Biochemist: A phenylalanine on a loop, beside a strand bearing a glutamine and a tyrosine, marks this site on a DUF4183 domain-containing protein. The target sequence is MAYVKDYDLYIRQKVGPSLPGTGLGNVTLEILGGADGINKIFQLSAPANFLQLYKNGLFMTPGPDYDYVFDGSTITFNEPPGAGAVITALCWRV

The starting minibinder is SREMMKFQQFLSRRLRAYALAHSDDRGLERDVLAIMREARRRYGSEVSDEMFESIRQGNLIMLRPYFAQ

Here is the predicted structure of the unmutated complex.
């Protein structure tokens, strides 16, 4: 992926720090650490009502028969993401 | 909720298919809106107008760099 490092910077610049009542106030983007080819379990910084999850910019599909399961705060991939994968979570919170 | 999971499943699969089927971002806003309206029509009983708009903007942010060559 030609944009792995630039993609992280781009996302942070577009979303910026979350501020109450402005722009994407109830939607945040998080980059999750811990992708090492072994670890399947990733945590959000806070519980979320809605999650869209991305691996290296590709949409992941929730469900035990798909890519991951999500219980409101914990993401468990069915297959561990490879080392160096960029895991990004788009989160809606009340 | 199970309805929200179906919304997420439909939306993620359709946006992935969209990204793979297109080589540039012409019509991206229109097409993402259409996909999201269909997702909400099918499974969006818990998706408010505010939530819809916030998710739509987030999706555009995530998709635009995908078409950068």
């Amino acid at each position: 992926m030609a944009y792995v490092k630039d993609y992280d910077l781009y996302i942070r610049q577009k979303v910026g720090p979350s501020l109450p009542g402005t722009g994407l106030g109830n939607v945040t983007l998080e980059i999750l650490g811990g992708a090492d080819g072994i670890n399947k379990i990733f945590q959000l910084s806070a519980p979320a009502n809605f999650l869209q999850l991305y691996k290296n910019g590709l949409f992941m599909t929730p469900g035990p028969d798909y890519d991951y399961v999500f219980d409101g705060s914990t993401i468990t991939f069915n297959e561990p993401p490879g080392a160096g994968a960029v895991i990004t979570a788009l989160c809606w919170r009340v | 909720s199970r309805e929200m999971m179906k919304f997420q499943q439909f939306l993620s699969r359709r946006l992935r298919a969209y990204a793979l089927a297109h080589s540039d971002d012409r019509g991206l806003e229109r097409d993402v809106l259409a996909i999201m309206r269909e997702a909400r029509r099918r499974y969006g009983s818990e998706v408010s107008d505010e939530m819809f708009e916030s998710i739509r903007q987030g999706n555009l942010i995530m998709l635009r760099p995908y078409f950068a060559q």

Structural biologist: That is the target's Phe59, and the binder meets the site with its first and third helices. All structures and outcomes here are model predictions, not experimental results.

Biochemist: Does the binder mutation Ser12Asp improve the fit?

Structural biologist: No, predicted binding worsens sharply. Ser12, on the first helix, hydrogen-bonds to the target's Thr61; with aspartate, no reliable binding mode emerges.

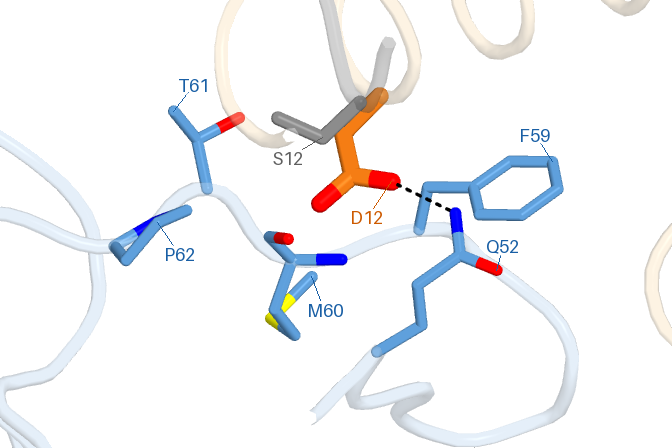
Ser12Asp near the target's Phe59 and Thr61, with the old side chain gray, the new one orange and target residues blue. Only one of the repeated predictions is pictured each time, with dashes for its possible hydrogen bonds; the description keeps to bonds found in a majority of the models.

Biochemist: Characterise the outcome of Ser12Asn.

Structural biologist: Severely impaired predicted binding, again without a dependable pose. Since the neutral amide also fails, size may matter more than charge.

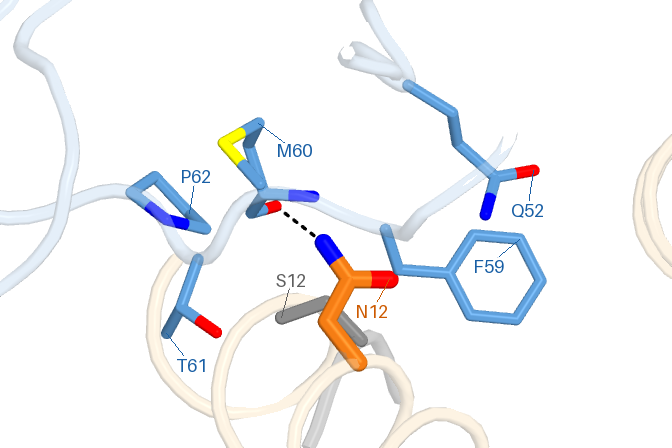
Ser12Asn near the target's Phe59 and Thr61.

Biochemist: Is Leu11Tyr a gain or a loss?

Structural biologist: Seemingly a large gain, so this variant becomes the parent. Leucine on the first helix only grazes the target's Gln52, whereas tyrosine packs against it and hydrogen-bonds to it, probably thanks to its reach and hydroxyl. The binder's Gln8 also gains a hydrogen bond to the target's Tyr68, though Ser12 loses its own to Thr61.

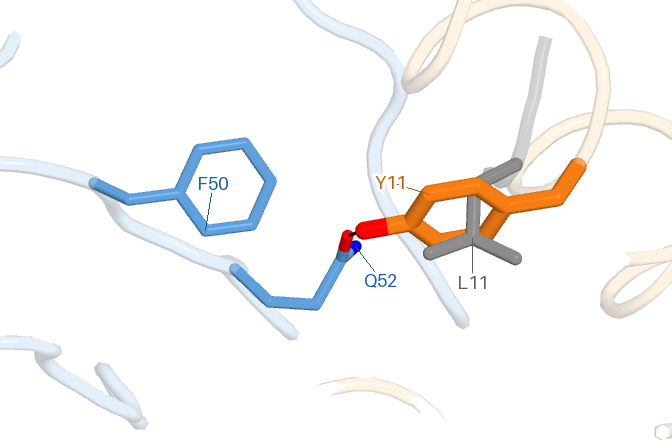
Leu11Tyr with the target's Phe50 and Gln52.

Biochemist: How does Tyr66Phe affect recognition?

Structural biologist: Predicted recognition improves, and the mutation is carried forward. On the third helix, tyrosine rests against the target's Leu58; phenylalanine keeps that contact and adds Gly57. This nonpolar patch may prefer a ring without a hydroxyl.

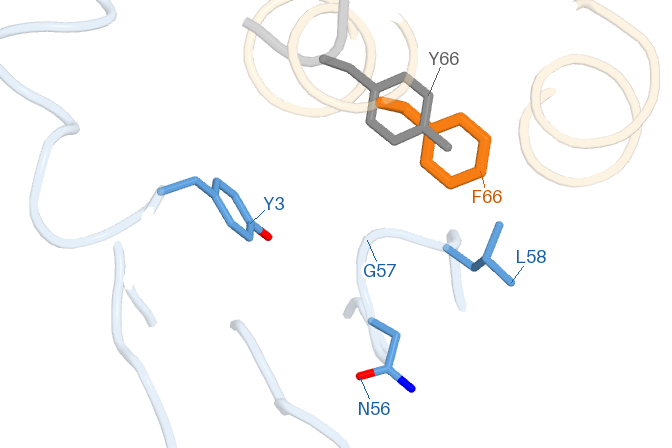
Tyr66Phe with the target's Gly57 and Leu58.

Biochemist: Is the effect of Asn59Asp on affinity positive, negative or null?

Structural biologist: Strongly negative, as computed. The parent's Asn59, on the third helix, lies against the target's Phe59. Aspartate keeps that contact and hydrogen-bonds to the target's Gln52 and Tyr54, but the pose shifts and the binder's Tyr11 loses its hydrogen bond. Burying a charge may also be costly.

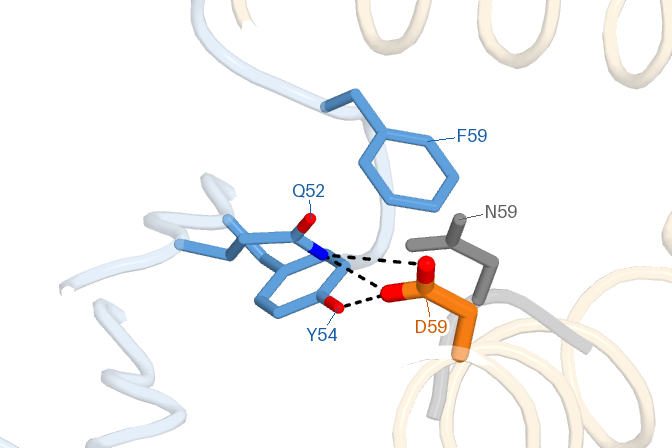
Asn59Asp with the target's Gln52, Tyr54 and Phe59.

Biochemist: Would Asn59Thr disrupt binding?

Structural biologist: Yes, predicted binding is badly disrupted. Threonine hydrogen-bonds to the target's Gln52, but both it and the binder's Leu63 lose contact with Phe59. Even a neutral replacement of similar size fares poorly, so shape probably counts too.

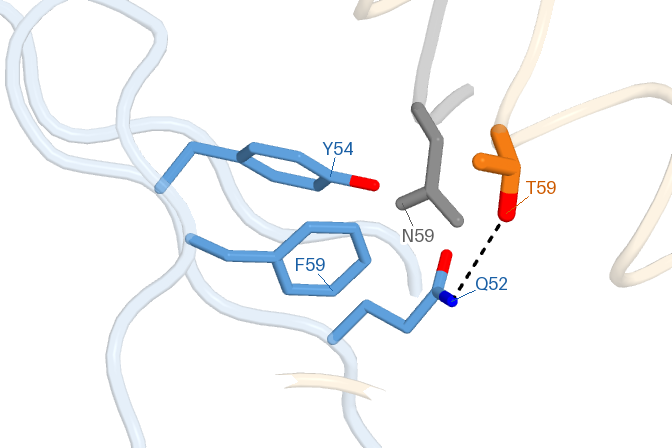
Asn59Thr with the target's Gln52, Tyr54 and Phe59.

Biochemist: Does Glu50Arg improve complementarity?

Structural biologist: No, modelled binding is far worse. Glu50, on the third helix, sits against the target's Thr22, and arginine leaves no trustworthy pose. Reversed charge or extra length could be responsible, but that contact does not explain so large an effect.

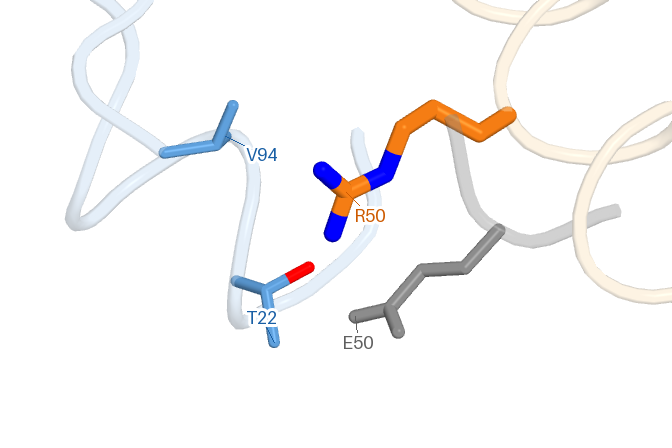
Glu50Arg laid onto the parent's pose, near the target's Thr22 and Val94.

Biochemist: What is the outcome of Ile61Val?

Structural biologist: Essentially unchanged predicted binding, so the parent stays. Isoleucine on the third helix touches the target's Leu19; valine instead meets its Tyr10, Ile11, Lys14 and Val15. Either branched hydrophobic residue appears to find adequate packing.

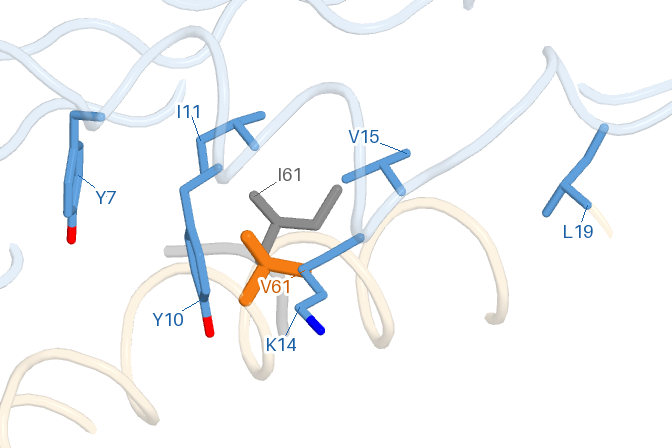
Ile61Val with the target's Tyr10, Ile11, Lys14, Val15 and Leu19.

Biochemist: Is Arg13Asn a gain or a loss, in your view?

Structural biologist: Seemingly a heavy loss. Arg13, on the first helix, lies across the target's Thr61 and Tyr66. Asparagine keeps Thr61 and hydrogen-bonds to it, but is probably too short to reach the tyrosine.

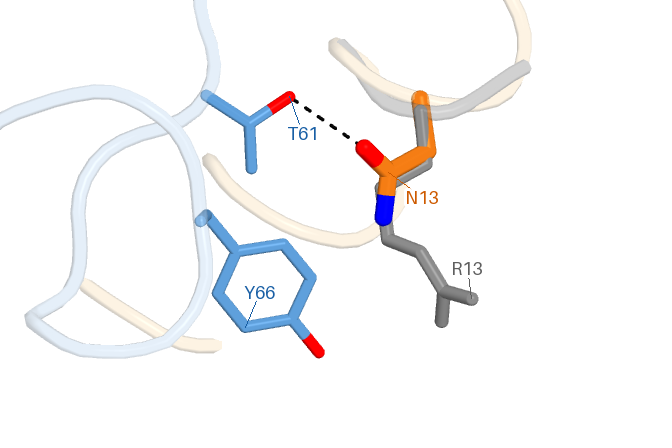
Arg13Asn with the target's Thr61 and Tyr66.

Biochemist: What does Arg64Leu do to recognition?

Structural biologist: Predicted recognition suffers. Either side chain on the third helix only brushes the target's Tyr10, so direct contacts explain little. Elsewhere, the binder's Ser54 loses a hydrogen bond to the target's Trp92, while Asn59 gains one to its Tyr54.

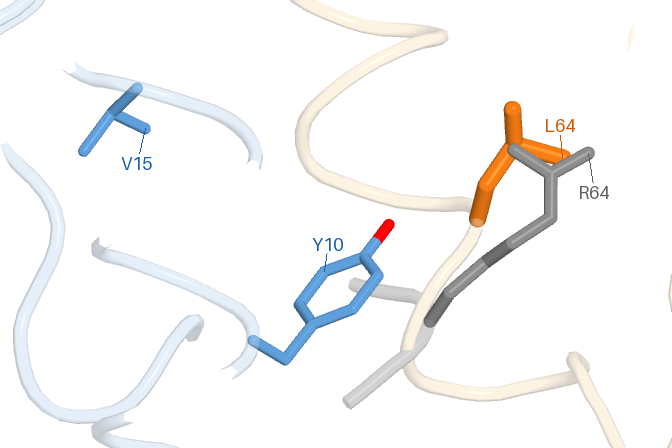
Arg64Leu near the target's Tyr10 and Val15.

Biochemist: Which way does Asn59Tyr move affinity?

Structural biologist: The computed effect is strongly negative. The ring adds the target's Tyr54 to the existing Phe59 contact, but the binder's Tyr11 loses its hydrogen bond to Gln52. With aspartate and threonine also failing, this spot seems to need asparagine's combination of shape and neutral polarity.

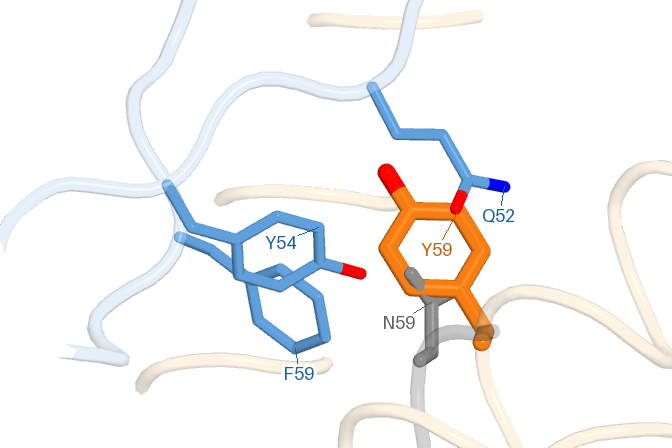
Asn59Tyr with the target's Gln52, Tyr54 and Phe59.

Biochemist: Would Ser54Tyr disturb binding?

Structural biologist: No, predicted binding looks about the same, and the parent stays. Serine on the third helix hydrogen-bonds to the target's Trp92. Tyrosine instead lies against its Val27, Leu90, Cys91 and Trp92, hydrogen-bonding to the backbone of Thr28 and Cys91. Evidently there is room, but more contact brings no clear benefit.

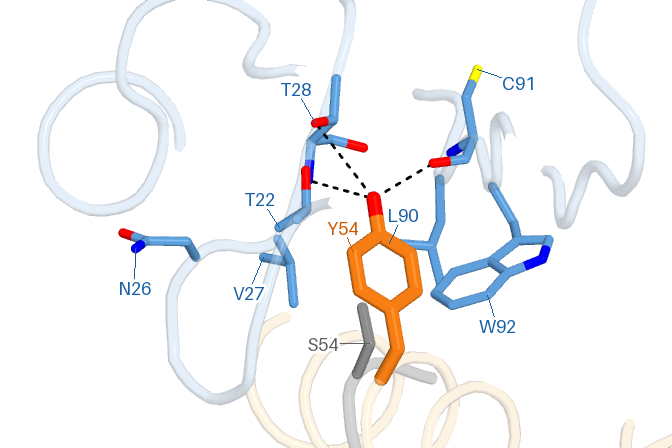
Ser54Tyr with the target's Val27, Thr28, Leu90, Cys91 and Trp92.

Biochemist: Does Leu15Val give a better fit?

Structural biologist: No, predicted binding worsens. Both residues reach the target's Phe59 from the first helix, but valine is shorter and less comfortable in helices, so it may cover the ring less well. The binder's Met62 also loses touch with the target's Thr88.

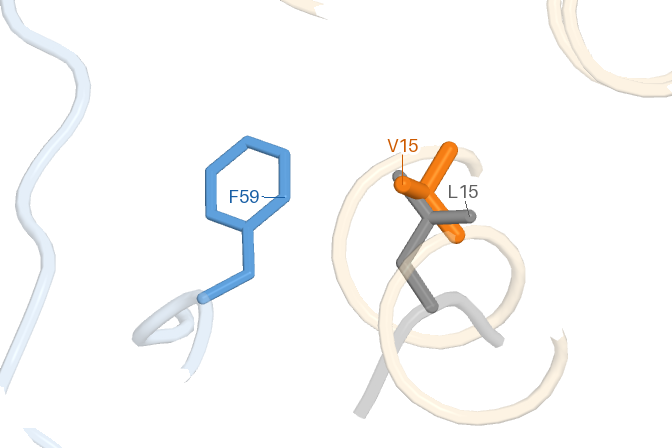
Leu15Val with the target's Phe59.

Biochemist: Characterise the result of Arg13His.

Structural biologist: Impaired predicted binding, though less so than with asparagine. Histidine hardly reaches the target's Thr61 and misses its Tyr66. Both replacements give up that tyrosine, suggesting that arginine's length, and perhaps its charge, matters.

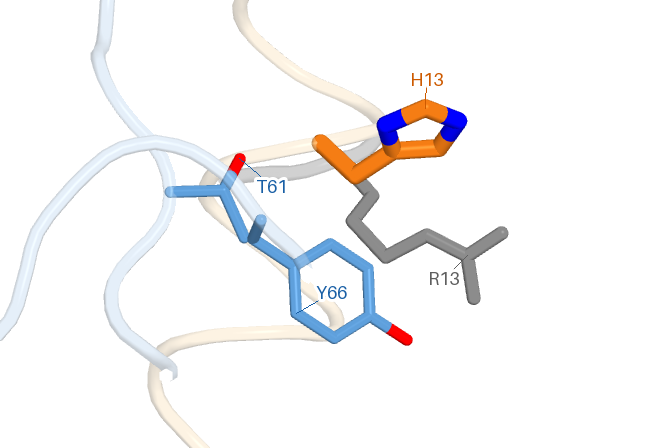
Arg13His with the target's Thr61 and Tyr66.

Biochemist: Does Pro65Glu count as a gain or a loss?

Structural biologist: Seemingly a gain, making this the new parent. Proline touches the target's Tyr10, whereas glutamate has no lasting target contact. The interface does not explain the result; perhaps removing proline steadies the end of the third helix.

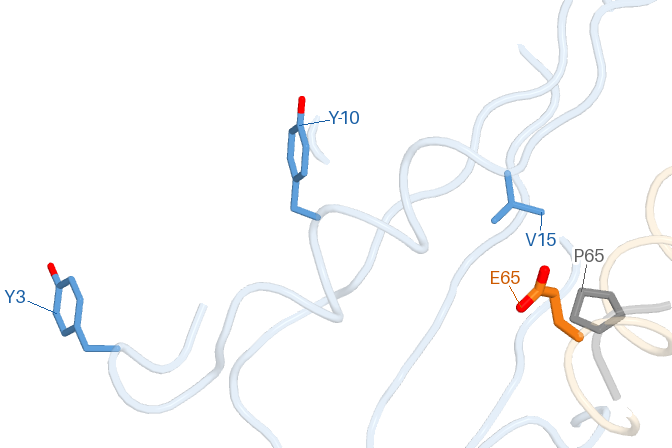
Pro65Glu near the target's Tyr3, Tyr10 and Val15.

Biochemist: How does Ser54Asn affect recognition?

Structural biologist: Predicted recognition looks essentially the same, so serine stays. Asparagine trades serine's contact with the target's Thr22 and hydrogen bond to Trp92 for packing against Val27 and Trp92. As with tyrosine, the position seems accommodating.

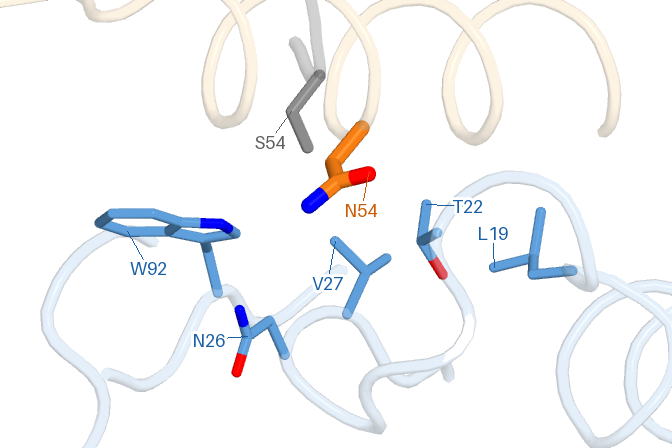
Ser54Asn with the target's Thr22, Val27 and Trp92.

Biochemist: Is the effect of Met4Leu on affinity positive, negative or null?

Structural biologist: Roughly null in the prediction, and it is not kept. Both side chains cover the target's Phe50 from the first helix, so similar hydrophobic bulk probably suffices.

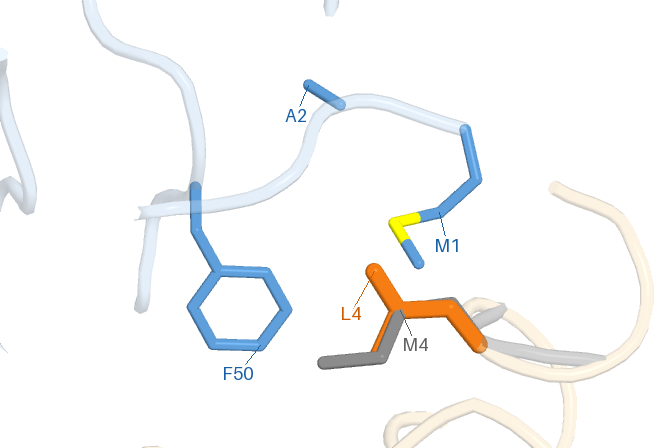
Met4Leu with the old binder laid onto the new pose, beside the target's Phe50.

Biochemist: Which design is best overall?

Structural biologist: The one combining Leu11Tyr, Tyr66Phe and Pro65Glu, predicted to bind far better than the start, with a confidently modelled interface. Its sequence is SREMMKFQQFYSRRLRAYALAHSDDRGLERDVLAIMREARRRYGSEVSDEMFESIRQGNLIMLREFFAQ

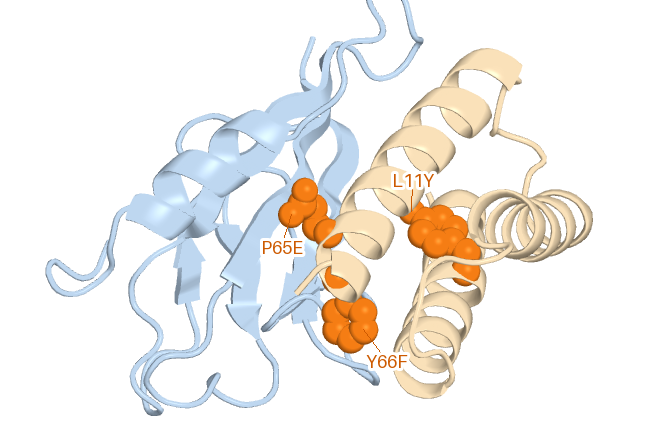
The final complex, with the target pale blue, the binder pale orange and side chains that differ from the start as orange spheres.

Biochemist: So what does this target want from a binder?

Structural biologist: The predictions favor surrounding the target's Phe59 with the binder's small Ser12, Leu15, Arg16, Asn59 and Leu63. They favor tyrosine at binder position 11 to hydrogen-bond with Gln52, long Arg13 across the target's Thr61 and Tyr66, and phenylalanine at binder position 66 against Gly57 and Leu58.

Other binder anchors are never varied: Gln8 hydrogen-bonds to the target's Gln52 and Tyr68, Arg16 forms a salt bridge with Asp67, and Met62 nestles among Leu29, Tyr54, Thr88 and Leu90. Binder positions 4 and 61 accept similar hydrophobic residues, and 54 tolerates different sizes.

The predictions argue against enlarging the binder's Ser12, shortening Arg13 or Leu15, replacing Asn59, or placing arginine at 50, leucine at 64 or proline at 65. Extra hydrogen bonds alone are no guarantee of better predicted binding.